# Reading the interface of a minibinder against a DUF2959 protein

Target, a DUF2959 domain-containing protein: MKRLITSSLIAATLLLTGCQTAYYGAMEKVGYHKRDIMVDRVKAAKESQEDAQKEFSSALEEMQALLNHNGGNLEKAYNKAKDEYESAQSAADDVSNRINKVEDVAEALFDEWQTEIAEISKASLRRNSETKLKETRRSYEQLIKTMRRAESKMPPILTAMKDNMLYLKHNLNAQAIGAIKGEFASLQTDISGLIKEMNKSINESTRFIEALENAKG

Starting minibinder, 89 residues: SITDILITIVTIKITIVQTKMAIVRKALAKSEKAKAAAPFGSPEPSEAMSEIRGYRKTLRAYGRTLDALYDRLYDLQGEQREERAAAAQ

The site is a helical surface rich in charged side chains. The starting binder meets it mainly through helix 2, pairing arginines with the target's E55 and E84, and aspartates with the target's R41, R98 and K101. Binder helix 1 adds contacts with the target's K29 and K54, among others.

All structures and binding effects here are computed predictions rather than laboratory measurements. Each round mutates the binder, starting from the best design so far, and is judged against that design.

## Helix 1 and the charged face of helix 2

Round 1. Tighter or looser binding after T to F at position 11?

Result: Looser, by prediction. Binder T11 rests against the target's K29. The variant cannot be placed reliably, so its contacts are unknown, but a phenyl ring may be too bulky for the space threonine occupies.

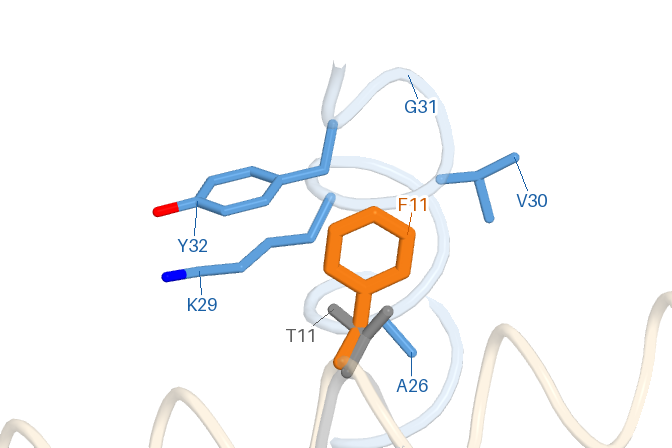
T to F at position 11, overlaid on the earlier pose, with the old side chain gray, the new one orange and target residues including A26, K29 and Y32 blue. These views use one predicted model apiece and draw its polar contacts as dashes; a bond that most other predictions lack is treated as absent in the text.

Round 2. Does the binder bind better with K to E at position 35 and D to E at position 71?

Result: No, it is predicted to bind far worse. Binder K35 only grazes the target's S58 and E61, while binder D71 forms salt bridges with target R41 and K101. No dependable arrangement emerges for the variant. An acid near target E61 could be repelled, and a longer acid at 71 could misalign the bridges, but these effects cannot be separated.

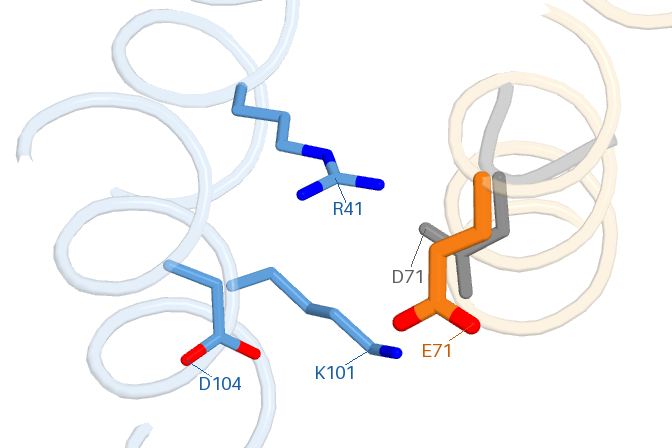
D to E at position 71, overlaid on the earlier pose, with target R41, K101 and D104.

Round 3. Does R to H at position 60 cost us anything in binding?

Result: Yes, predicted binding weakens. Binder R60 pairs with the target's E55 and lies against its A91 and D94. Histidine is shorter and mostly uncharged, so it probably cannot keep that salt bridge, although its placement is uncertain.

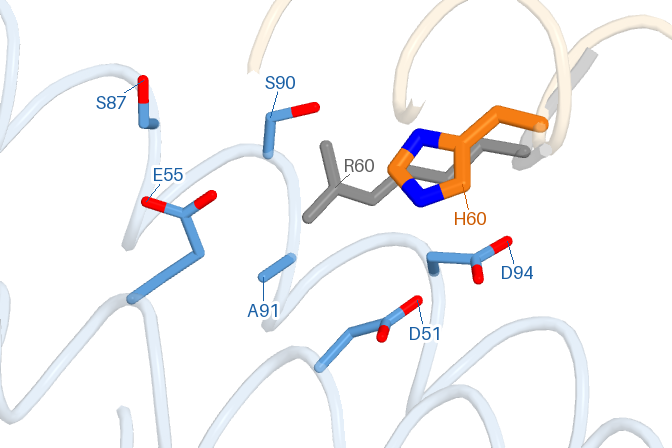
R to H at position 60, with target residues including E55, A91 and D94.

Round 4. How does R to K at position 56 alter the interaction?

Result: The modelled interaction is diminished. Binder R56 bridges to the target's E55 while touching the like-charged target K54. Lysine keeps the charge, which suggests that arginine's reach or broad hydrogen-bonding tip matters. There is no trustworthy structure of the variant to confirm this.

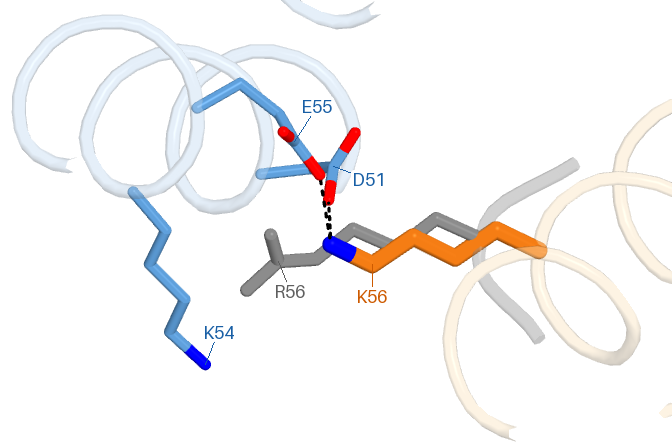
R to K at position 56, with target D51, K54 and E55.

Round 5. If we introduce G to D at position 63, should we expect the binder to improve?

Result: No, expect a steep decline. Binder G63 just brushes the target's R98. Aspartate might seem a natural partner for that arginine, yet the variant finds no convincing fit. One possibility is that the helices approach too closely here to admit its side chain.

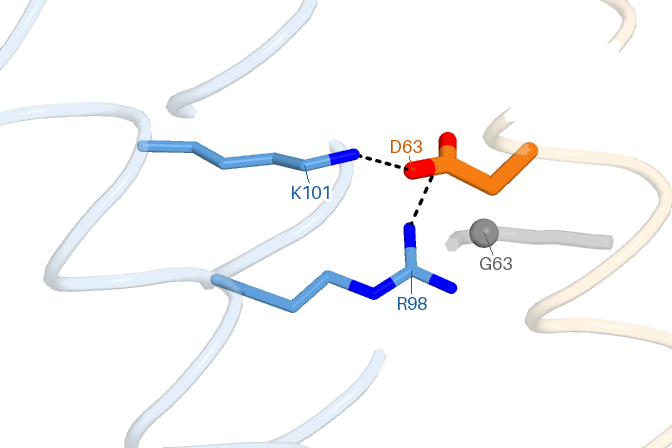
G to D at position 63, with target R98 and K101.

Round 6. Is this binder improved by E to L at position 32?

Result: It appears not; predicted binding worsens sharply. Binder E32 leans on the target's K54 and forms a salt bridge with it. Leucine cannot supply that charge pairing, a plausible cause of the loss, though the new contacts are unresolved.

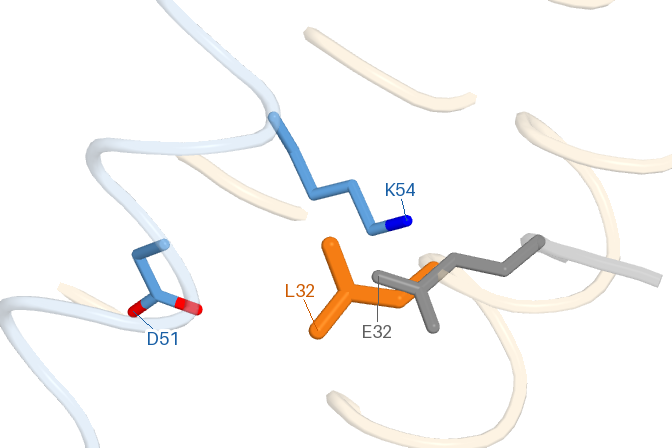
E to L at position 32, with target D51 and K54.

Round 7. Tighter or looser binding after R to M at position 64 and L to Y at position 73?

Result: Looser, as computed. Binder R64 makes only glancing contact with the target's R98, and binder L73 sits against target Y32. How the variant docks is unclear. The lost charge, the larger ring or both could be responsible.

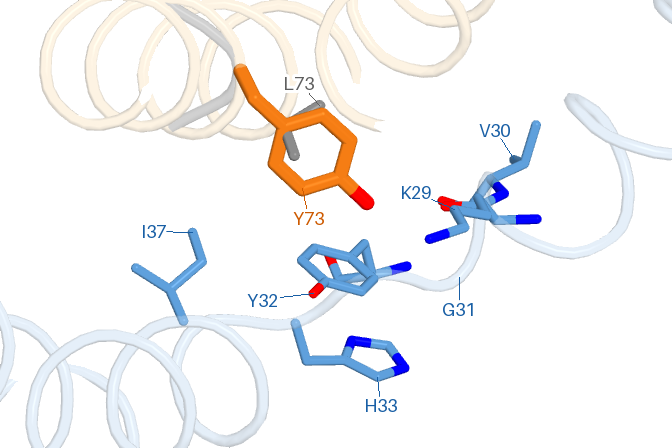
L to Y at position 73, overlaid on the earlier pose, with target residues including Y32, H33 and I37.

Round 8. Does the binder bind better with R to Y at position 64?

Result: No, far worse in the prediction. The faint contact between binder R64 and target R98 does not explain this, and the variant has no reliable placement. Both replacements at 64 remove a positive charge, so attraction to the nearby target D94 may matter. The starting sequence remains the best design so far.

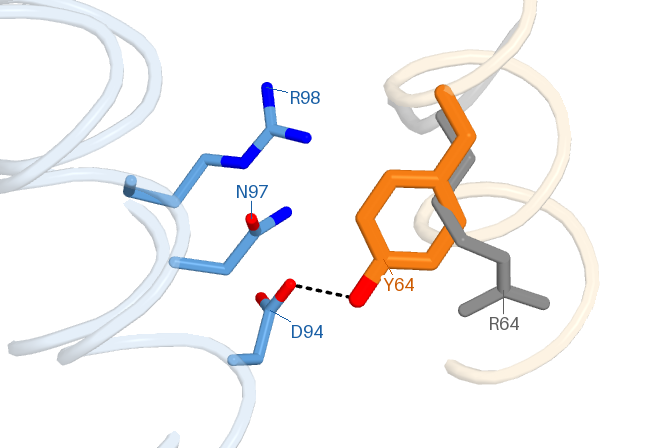
R to Y at position 64, with target D94, N97 and R98.

## The two ends of helix 2

Round 9. Does combining M to Y at position 49 with R to Y at position 81 cost us anything in binding?

Result: No, it brings a large predicted gain, and both mutations are carried forward. Binder M49 scarcely reaches the target's S58 and E84, whereas Y49 lies against target E62 and K80 and hydrogen-bonds to the latter's backbone. Binder R81 bridges to target E112 but sits near the like-charged target K34; Y81 instead rests on target G25 and A26.

The binder also shifts. Its R53 and R56 gain hydrogen bonds to target S87 and S58, respectively, while its E32 loses packing against target K54. Added packing at the mutated sites and reduced repulsion may both help, but neither mutation can be credited alone.

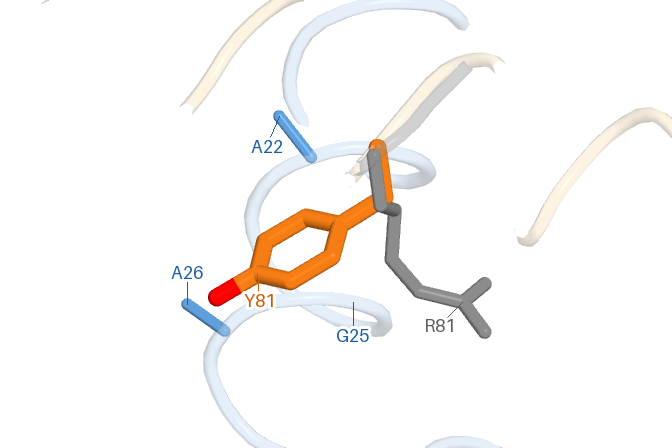
R to Y at position 81, with the old binder overlaid on the new pose beside target A22, G25 and A26.

Round 10. How do P to W at position 45 and Y to I at position 81 alter the interaction?

Result: The modelled interaction is enhanced, and both are kept. Binder P45 has no steady partner, while W45 lightly touches the target's E62. Position 81 moves from target G25 and A26 to target V30 and H33, a patch that plausibly suits a branched nonpolar side chain. As the binder shifts, its Y49 and R56 lose their hydrogen bonds from round 9. Each mutation's share of the gain is unknown.

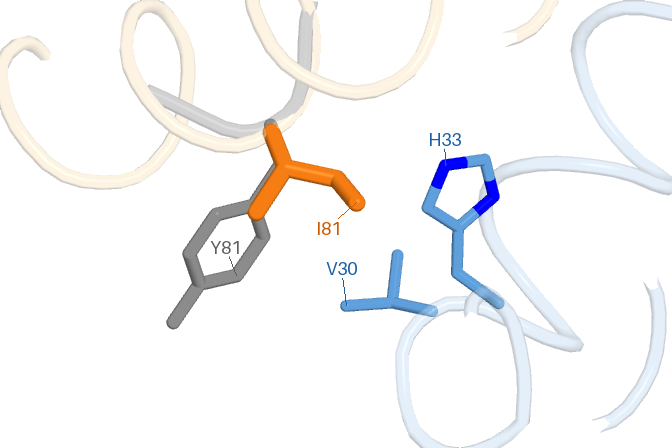
Y to I at position 81, with the old binder overlaid on the new pose beside target V30 and H33.

## Around the edges of the site

Round 11. If we introduce K to R at position 35, should we expect the binder to improve?

Result: No, expect a decline. In the best design so far, K35 forms a salt bridge with the target's E61. With arginine, the binder moves and this position holds no lasting contact. Side-chain shape seems to matter as well as charge, and lysine stays.

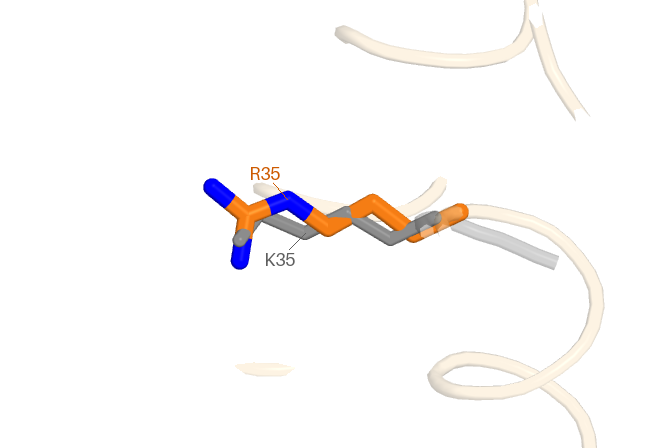
K to R at position 35, with the old binder overlaid on the new pose and no target residue close enough to draw.

Round 12. Is this binder improved by Y to K at position 70?

Result: It appears so; predicted binding strengthens, and lysine is carried forward. Binder Y70, well packed in the starting design, has no stable target contact by this stage. K70 lies against the target's D40 and forms a salt bridge, the likely source of the gain. Elsewhere, binder W45 and R56 gain packing against target E61 and K54, respectively, and binder Y49 hydrogen-bonds to the backbone of target S58.

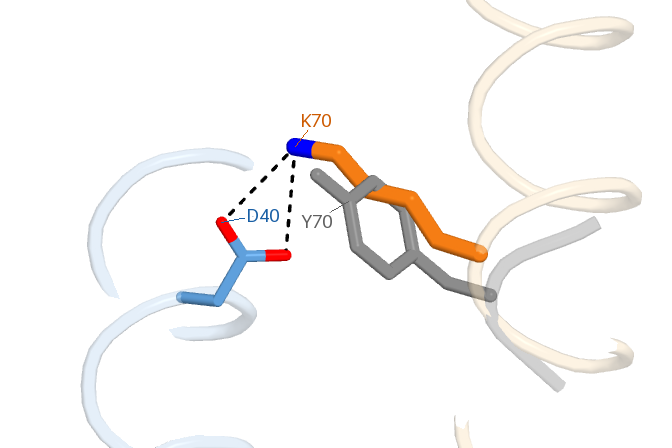
Y to K at position 70, with target D40.

Round 13. Tighter or looser binding after E to Q at position 79?

Result: Neither, really, by prediction. Neither side chain engages the target consistently, which may be why removing the charge matters so little. Binder Y74 loses its packing against target D40 without evident cost. The mutation is not kept.

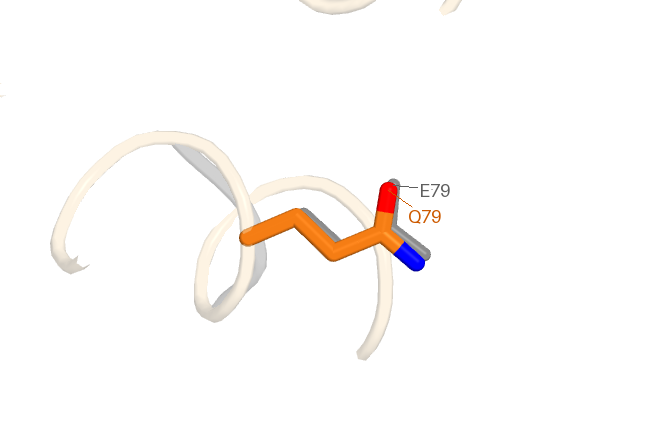
E to Q at position 79, with no target residue close enough to draw.

## The acidic patch around target S58 and E84

Round 14. Does the binder bind better with R to Y at position 53 and R to D at position 56?

Result: No, it is expected to bind far worse. Binder R53 forms salt bridges with the target's E55, D83 and E84 and hydrogen bonds with its S58 and S87, while binder R56 rests on target K54. The variant's contacts cannot be assigned with confidence. Removing two positive charges and adding an acid probably suits this acidic surface poorly, though neither mutation is tested alone.

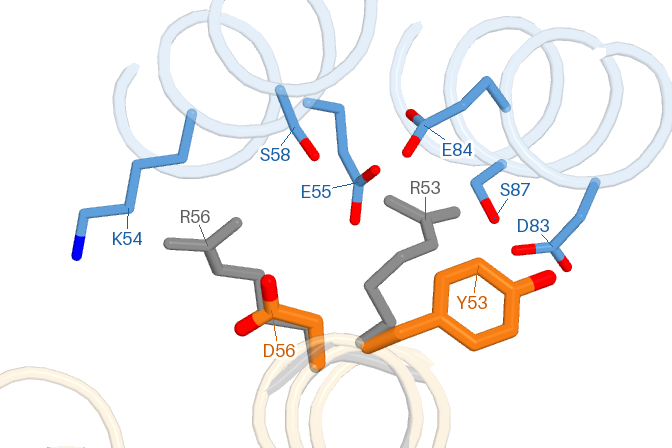
R to Y at position 53 and R to D at position 56, overlaid on the earlier pose, with target K54, E55, S58, D83, E84 and S87.

Round 15. Does Y to M at position 49 cost us anything in binding?

Result: No, it gains predicted binding, and methionine is kept. Binder Y49 hydrogen-bonds to the target's S58 and E84 and touches its E62; M49 simply nestles against target S58 and E62. Binder W45 gains packing against target E62 and A65, and binder S46 a hydrogen bond to target K80, although binder R53 loses its bridges to target E55 and D83. Flexible methionine may let its neighbours settle closer. This reverses a mutation from round 9, but in changed surroundings, so it does not reveal what tyrosine contributes there.

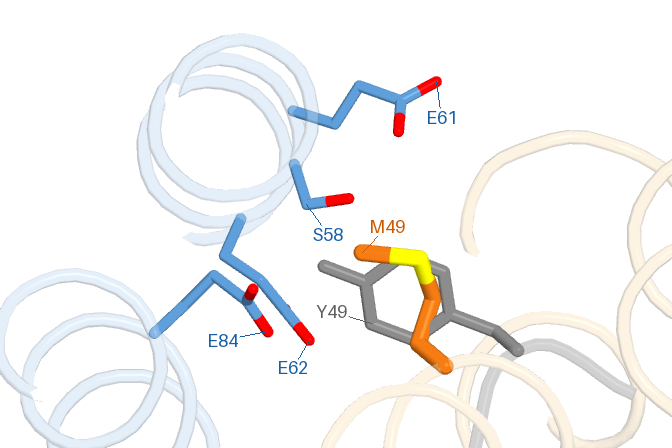
Y to M at position 49, with target S58, E61, E62 and E84.

## The whole interface

The best design overall comes from round 15 and is predicted to bind far better than the start. It carries P to W at position 45, Y to K at position 70 and R to I at position 81.

Its sequence: SITDILITIVTIKITIVQTKMAIVRKALAKSEKAKAAAPFGSPEWSEAMSEIRGYRKTLRAYGRTLDALKDRLYDLQGEQIEERAAAAQ

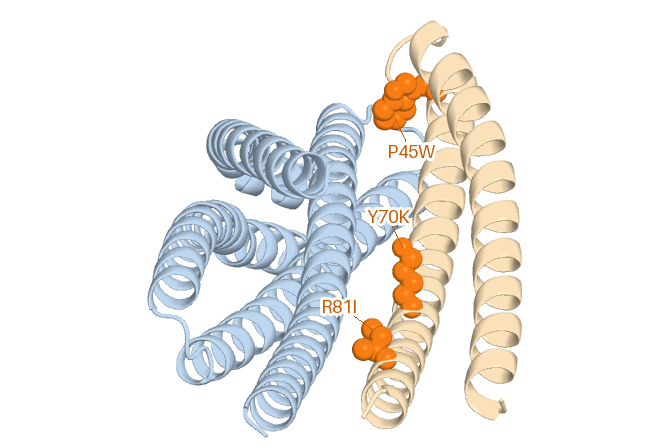
The whole final complex, with the target pale blue, the binder pale orange and side chains that differ from the start as orange spheres.

The predictions favor a binder helix whose charges complement the target's. Arginines at binder positions 53, 56, 60 and 64 meet an acidic track formed by target D51, E55, E62, E84 and D94. Aspartates at binder positions 67 and 71 answer target R98, R41 and K101, and lysines at 35 and 70 pair with target E61 and D40.

Around these charges, the favored design adds packing. Binder F40, W45 and M49 cover the target's surface from S58 to A65, while binder Y74, Q77 and I81 gather around target H33. The support for W45 and I81 is joint, since they enter together.

The predictions argue against replacing the central arginines, putting phenylalanine at 11 or aspartate at 63, or trading the acid at 32 for leucine, at least in the designs where these are tried. Even swaps that preserve charge deserve caution: modelled binding prefers arginine at 56 but lysine at 35.